A tryptophan on a β-strand, in the company of tyrosines, glutamates and a lysine, marked the site where a nanobody was docked on its target, an (S)-ureidoglycine aminohydrolase cupin domain-containing protein from Xanthobacter. All structures were predicted, and every change in binding reflects a computed assessment of the interface rather than a measurement.

Target sequence: MMPMRHRIREAAMTVRSIRFDPRPAVEAASSTTVHEWYQDRTGAFSAGFWASHPCEIAVTYEEDEFCVLIEGTVELTDASGHTETYEAGASFLIPSGFTGTWKSVTAVRKFYVVHLPKAPAAQTSTG

Starting nanobody: DVQLVESGGGLVQPGGSLRLSCAASGRDFSRNDYGWFRQAPGKAREFVVAISWSGGTVDAVSLEGRFTISRDNAKNTVYLQINSLRPEDTAVYYCASNGSSGGMVSHRLLGFDYWGQGTLVTVSS

Predicted starting complex, target first:
């Protein structure tokens, strides 16, 4: 069994803070690199690092994702065609329900936090 | 230790449609993310489309929405629906998986560790 990169290593007696590597290794041969330092038991909450070569992808989010760009330029276009440009040092959040386009204009490095919101069964609303 | 087997490839005419299947075995199917890639002769492998275990999707913009991914958790199967086939869609199509439960981030859908052997789609007159 291949381990997830940088999974939680201390699960026994002490709950401890988790340090992220400020400069994670990036695989030159891979189109993307992921280092996930934390994932809760359900998978609904995770935090880590992601990097990519330049790319343009259409995305549909069921999660909330908080991003901190470490390196590169991202163009994020929503369903109305509005584009926000984020550069290194920017923080932004992609909320659940977002439909649009992520473009890594350059190579990109980011830290992320992801949360999958629970939908209350009795209060679910369309849209 | 996820095993992926693609099927459904073949010879089709331009303008036609085709549905590819990817049977997954091994780990808990419903907690994995899946994607489709393709490789035309002499070209680099190219991302097509992916789906997370929570249902979010990622599509390559250059393919103009002609490729639709879906999953059937009851059958442990992932599908690729290809419409309006063109000669440039001729390629070996690969199913891929991260093999790890809990992945829901669209960007993690591009970090796949497990790959099928591929199925050939040929679009010709």
């Amino acid at each position: 069994m291949m381990p997830m990169r940088h999974r939680i290593r201390e699960a026994a007696m002490t709950v401890r803070s988790i340090r992220f590597d400020p400069r994670p290794a990036v695989e030159a041969a891979s189109s993307t690199t992921v280092h996930e330092w934390y994932q809760d038991r359900t998978g609904a909450f995770s935090a880590g690092f992601w990097a990519s070569h330049p790319c343009e992808i259409a995305v549909t989010y069921e999660e909330d994702e908080f991003c901190v760009l470490i390196e590169g330029t991202v163009e994020l276009t929503d369903a109305s065609g509005h584009t926000e440009t984020y550069e290194a040092g920017a923080s932004f959040l992609i909320p659940s329900g977002f439909t649009g386009t992520w473009k890594s204009v350059t190579a990109v490095r980011k830290f992320y936090v992801v949360h999958l919101p629970k939908a209350p069964a009795a209060q679910t609303s369309t849209g | 230790d996820v095993q992926l087997v693609e099927s459904g490839g073949g010879l089709v005419q331009p303008g036609g449609s085709l549905r590819l299947s990817c049977a997954a075995s091994g780990r808990d199917f419903s907690r994995n993310d899946y994607g489709w890639f393709r490789q035309a002769p002499g070209k680099a492998r190219e991302f097509v489309v992916a789906i997370s275990w929570s249902g979010g999707t990622v599509d390559a913009v250059s393919l103009e929405g002609r490729f639709t991914i879906s999953r059937d958790n009851a059958k442990n199967t992932v599908y690729l629906q290809i419409n309006s086939l063109r000669p440039e869609d001729t390629a070996v199509y690969y199913c891929a998986s991260n093999g790890s439960s809990g992945g829901m981030v669209s960007h993690r859908l591009l970090g796949f560790d497990y790959w099928g052997q591929g199925t050939l789609v040929t679009v010709s007159s």

Residues are numbered sequentially along each chain, not by an antibody scheme. At the start, the nanobody's CDR2 residues T57 and D59 paired backbone to backbone with target T60 and A58. In CDR3, H107 lay against target W50 and W102 and hydrogen-bonded to Y61 and K110.

The first mutant was V105S+G111A, in CDR3. V105 had grazed target E63, E65 and V114, and the backbone of G111 had hydrogen-bonded to target T32. Computed binding went up, and this became the working design. S105 rested on target E63 and A111 on target V34. Backbone bonds to T32 were lost, while framework V61 gained one to target E56. Serine may suit the acidic surroundings better than valine, though neither edit was tested alone.

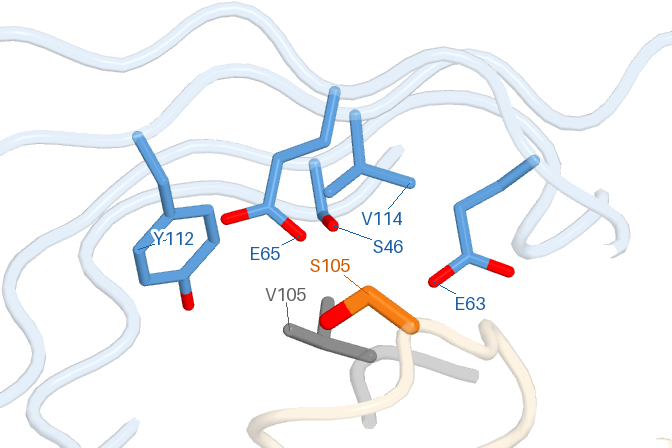
V105S among target S46, E63, E65, Y112 and V114, with the old side chain gray, the new one orange and target residues blue. Dashes in these pictures mark polar contacts in a single prediction; only those that persist from model to model count as bonds in the text.

Next came S106K+F112W, also in CDR3. S106 had leaned on target Y61 and bonded to the T60 backbone, whereas F112 had no steady partner. The pair was predicted to be harmful. The mutant could not be placed reliably on the target, so poor accommodation of the long lysine is only a guess.

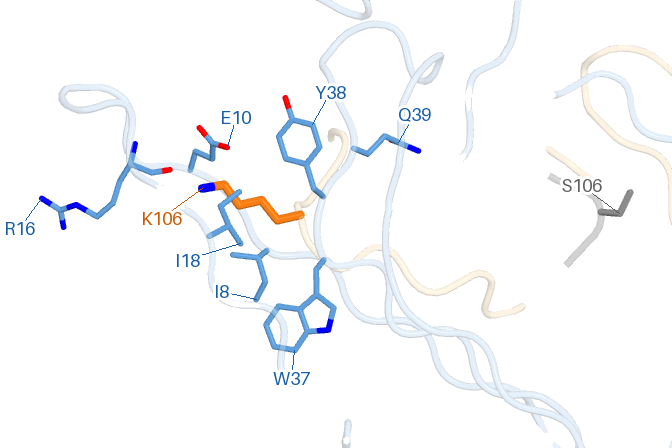
S106K, overlaid on the earlier pose, with target I8, E10, R16, W37 and Y38.

G56A+T57V+N98E+F112I spanned two loops. In CDR2, G56 had brushed target T60 and E62 and T57 had paired with T60, while the CDR3 residues N98 and F112 made no lasting contact. Computed binding fell sharply. No trustworthy pose emerged. The CDR2 edits may have disturbed the backbone pairing, but the others could equally have altered how CDR3 folded.

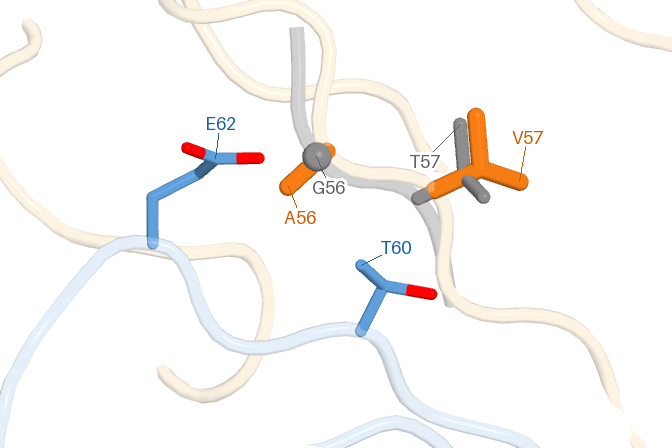
T57V and G56A, overlaid on the earlier pose, beside target T60 and E62.

R108H replaced a CDR3 arginine that by then formed a salt bridge with target E36. The edit was predicted to be beneficial and was carried forward. The histidine settled against target V34, W50 and Y112, and the neighbouring H107 reached target I57. A compact ring on this largely aromatic surface was apparently worth more than the charge pair.

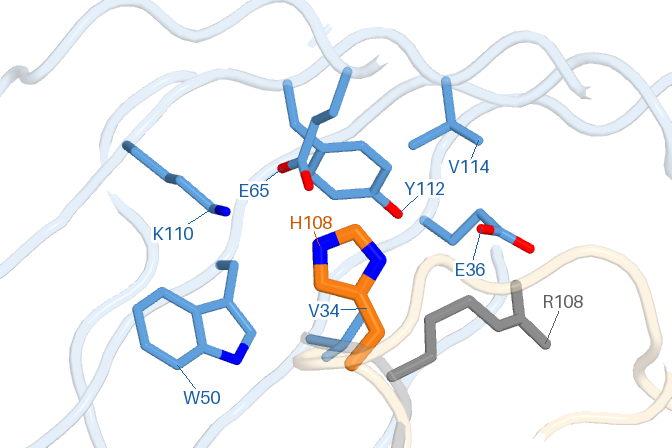
R108H with target V34, E36, W50 and Y112.

In S105K+F112Y, the serine had been hydrogen-bonded to target E65 and the phenylalanine had just reached target P3. Computed binding went down. The pose shifted, with K105 bridging to target E36 and Y112 of the nanobody finding no stable partner. Target E63 traded its bond to binder S54 for one to S106. The lysine was perhaps too long to take over the serine's role at E65.

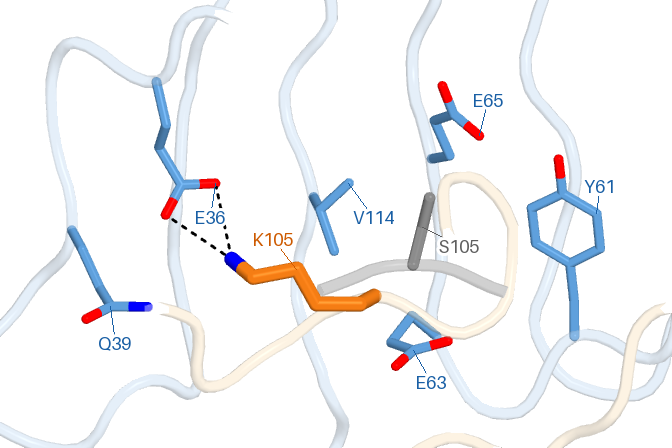
S105K with target E36, Y61, E63 and E65.

S106P removed the serine that bonded to the target's T60 backbone and touched Y61. It was predicted to be neutral, and the working design stayed as it was. Proline lay against target V59 and Y61, so added nonpolar contact plausibly made up for the lost hydrogen bond.

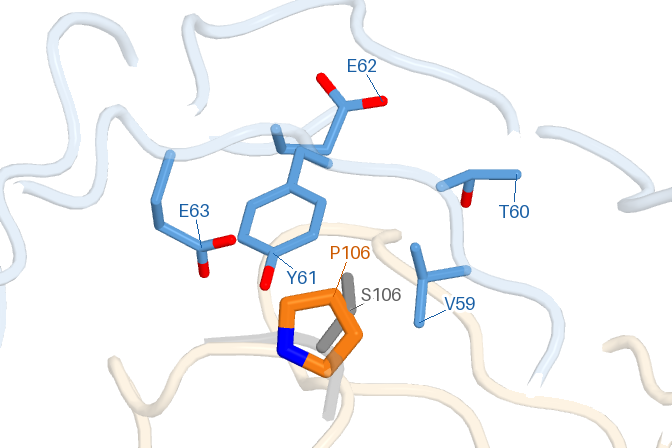
S106P alongside target V59, T60 and Y61.

W53L+V58L changed CDR2, where W53 had rested on target L116 and P120, and V58 on target I57 and V59. Together the edits were predicted to be deleterious. L58 kept the valine's partners, but L53 held only P120, and binder H107 lost target I57. Giving up the broad indole against L116 is a likely, though unisolated, cause.

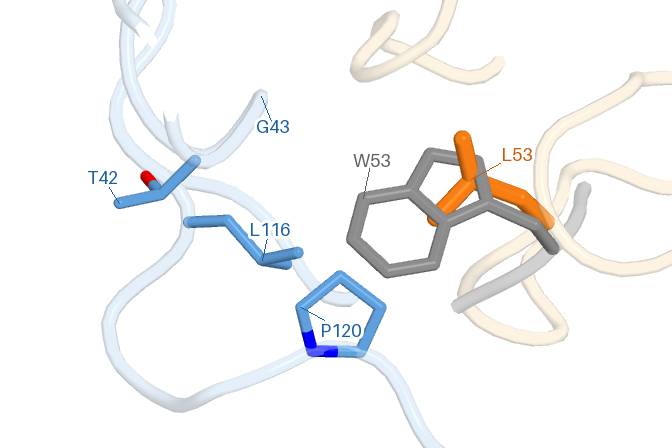
W53L near target T42, G43, L116 and P120.

G55F+S105T altered a CDR2 glycine at the edge of target E62 and the CDR3 serine bonded to target E65. Computed binding dropped. F55 still only skimmed E62, and T105 pressed against target Y61, E65 and V114 without the hydrogen bond. Either that missing bond or the loss of a flexible glycine could account for the result.

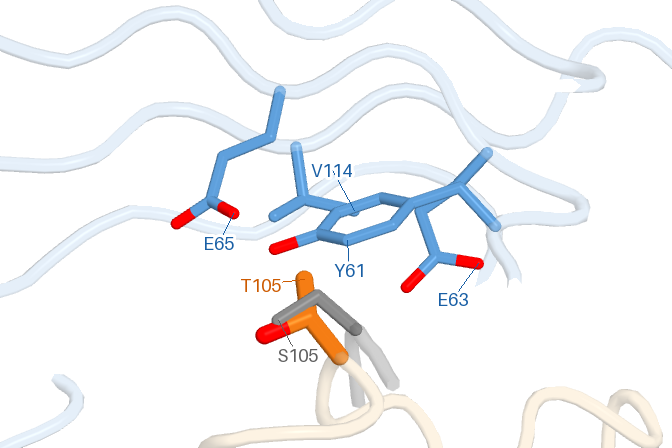
S105T with target Y61, E63, E65 and V114.

S101T changed a CDR3 residue whose backbone had bonded to target R7 and Q39. The edit was predicted to be harmless but was not adopted. The pose moved, T101 had no steady contact, and binder H107 and H108 lost target W102 and Y112, respectively. The contacts did not explain why this cost so little.

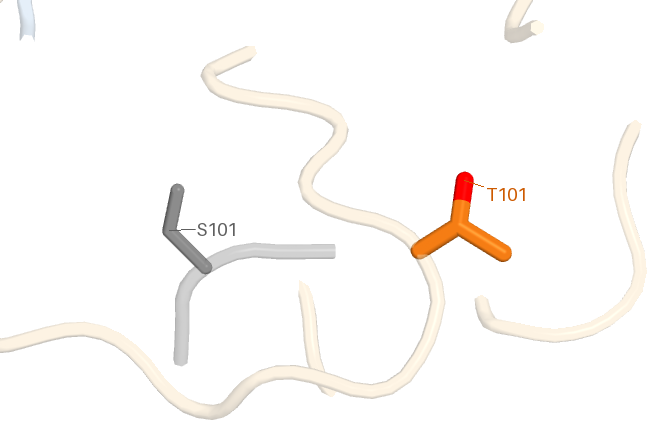
S101T, with the earlier nanobody overlaid on the new pose.

G103V+S106P+H107Q+F112L lay entirely in CDR3. G103 had made glancing contact with target Q39, G43 and S46, as had F112 with P3. S106 had engaged target T60 and Y61, and H107 had sat among W50, I57 and W102, bonded to Y61 and K110. Computed binding rose greatly, and all four edits entered the working design.

V103 nestled against target G43, A44, F45, E63 and V114, with its backbone bonded to G43 and S46. Q107 preserved the histidine's hydrogen bonds and added a backbone-mediated one with target W50. P106 lay on target V59 and Y61, L112 had no steady partner, and binder S52 gained a bond to target E63. Valine filling an underused hollow is the most tempting explanation, especially as proline alone had been neutral, but the credit belongs to the set.

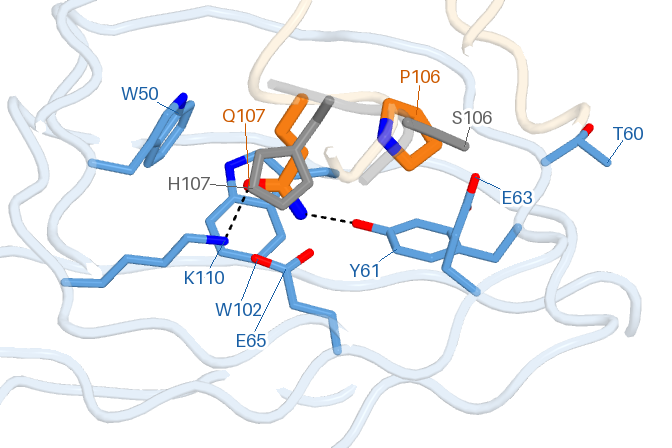
H107Q and S106P with target W50, T60, Y61, W102 and K110.

M104K replaced a CDR3 methionine in loose contact with target E63 and V114. Computed binding was essentially unchanged, and methionine stayed. The lysine formed a salt bridge with target E36, which may have done no more than repay the cost of taking two charges partly out of water.

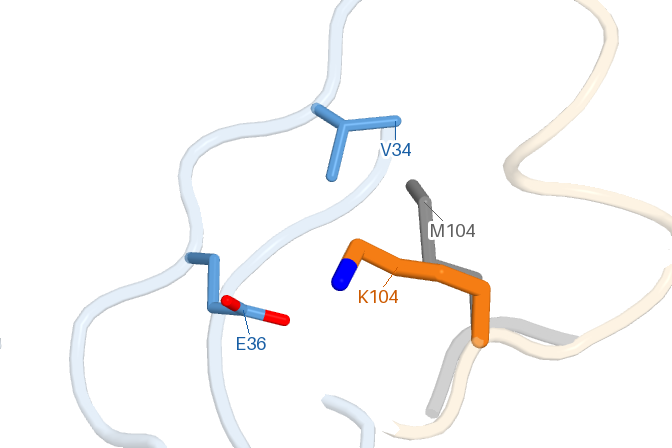
M104K near target V34 and E36.

S105Y+Q107L+H108V+L110Q changed a well-connected stretch of CDR3. S105 had bonded to target E65 and Q107 to target Y61 and K110. H108 had covered target V34, W50 and Y112, and L110 target T32 and I57. The combination was predicted to be strongly deleterious. Y105 still bonded to E65, but L107 lost the side-chain hydrogen bonds, V108 retained only V34, and Q110 hardly met the surface. Binder V103 also came away from target G43. Several losses of polar and shape complementarity probably added up.

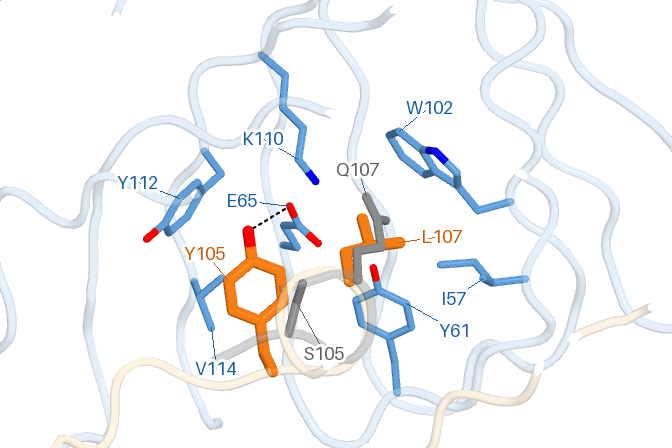
Q107L and S105Y with target Y61, E65, W102, K110 and Y112.

In G55A+S100R+P106D+Q107E, G55 had been just within reach of target E62 and S100 had no regular partner. P106 had lain on target V59 and Y61, and Q107 had linked Y61 and K110. Computed binding declined. E107 formed a salt bridge with target K110 but approached E65, R100 bridged to target E36 but approached R7, and D106 sat near target E63. A55 made no steady contact, and binder S52 and S54 lost their bonds to E63. Each new charge met a like charge, which likely outweighed the attractions.

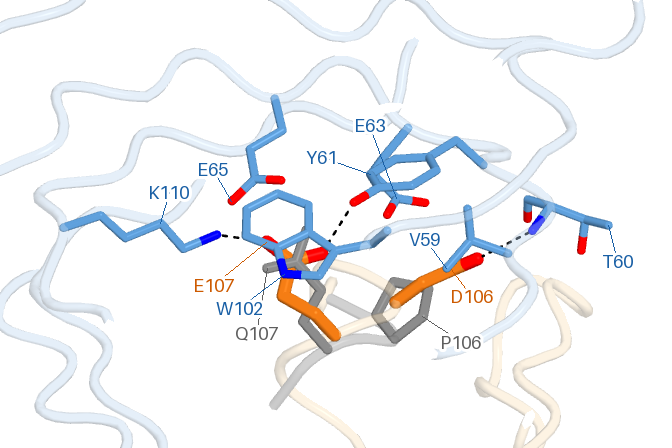
Q107E and P106D with target Y61, E63, E65 and K110.

S101M+G102L enlarged two CDR3 residues beside target Q39, which S101 had grazed and G102 had bonded to through its backbone. The mutant was predicted to be harmful. M101 remained peripheral, and L102 touched Q39 without the hydrogen bond. Binder S52, S105 and Q107 also lost contacts, suggesting that the added bulk, or the loss of glycine, changed how the loop was seated.

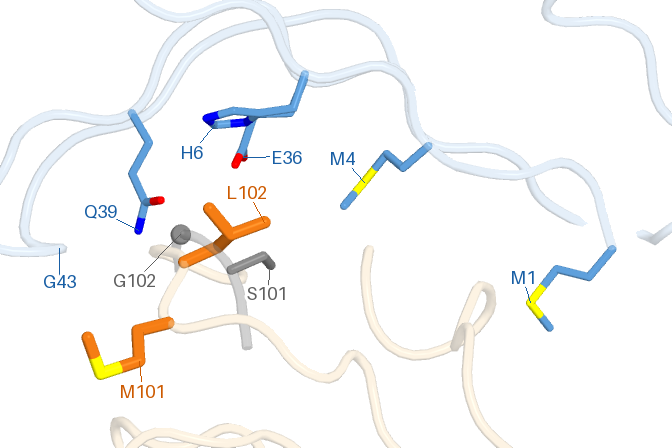
G102L and S101M with target M4, H6, E36, Q39 and G43.

S52G+S54N+D59E+Q107W altered the CDR2 serines bonded to target E63, the aspartate paired with target A58, and the glutamine bonded to target Y61 and K110. Computed binding went down steeply. In a shifted pose, W107 lay against target W50, K110 and Y112 and bonded to E65 instead. N54 and E59 kept their predecessors' hydrogen bonds, but G52 lost its own, as did CDR1 R31 with target T42. The indole was probably too large for the glutamine's niche, although the CDR2 edits may have contributed.

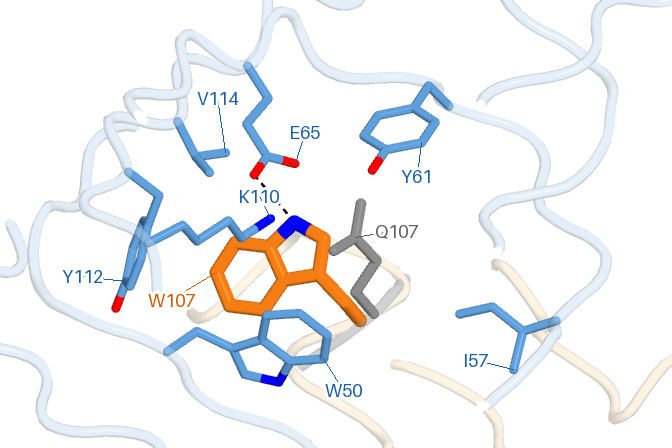
Q107W with target W50, Y61, E65, K110 and Y112.

The best design overall was therefore G103V+V105S+S106P+H107Q+R108H+G111A+F112L, predicted to bind far better than the starting nanobody.

Final sequence: DVQLVESGGGLVQPGGSLRLSCAASGRDFSRNDYGWFRQAPGKAREFVVAISWSGGTVDAVSLEGRFTISRDNAKNTVYLQINSLRPEDTAVYYCASNGSSGVMSPQHLLALDYWGQGTLVTVSS

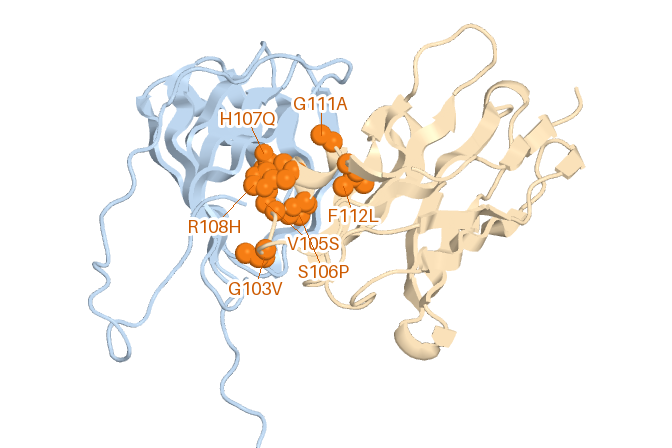
The whole final complex, with the target pale blue, the nanobody pale orange and side chains that differ from the start as orange spheres.

Against this target, the predictions favored a CDR3 of modestly sized, mostly uncharged side chains. The clearest single lesson was a compact ring at binder position 108, against target V34, W50 and Y112. Combined edits supported a small branched hydrophobe at 103 beside target F45 and V114, a small hydroxyl at 105 for target E65, and a neutral hydrogen-bonding side chain at 107 for target Y61 and K110. Either serine or proline served at 106. In CDR2, the favored designs kept the backbone pairing at 57 and 59, tryptophan at 53 over target L116, and serines at 52 and 54 near target E63.

Salt bridges to target E36 brought no predicted gain. The predictions also argued, though only from mutants with several edits, against residues larger than serine at 105, charges at 106, bulk at 102, and leucine, glutamate or tryptophan at 107.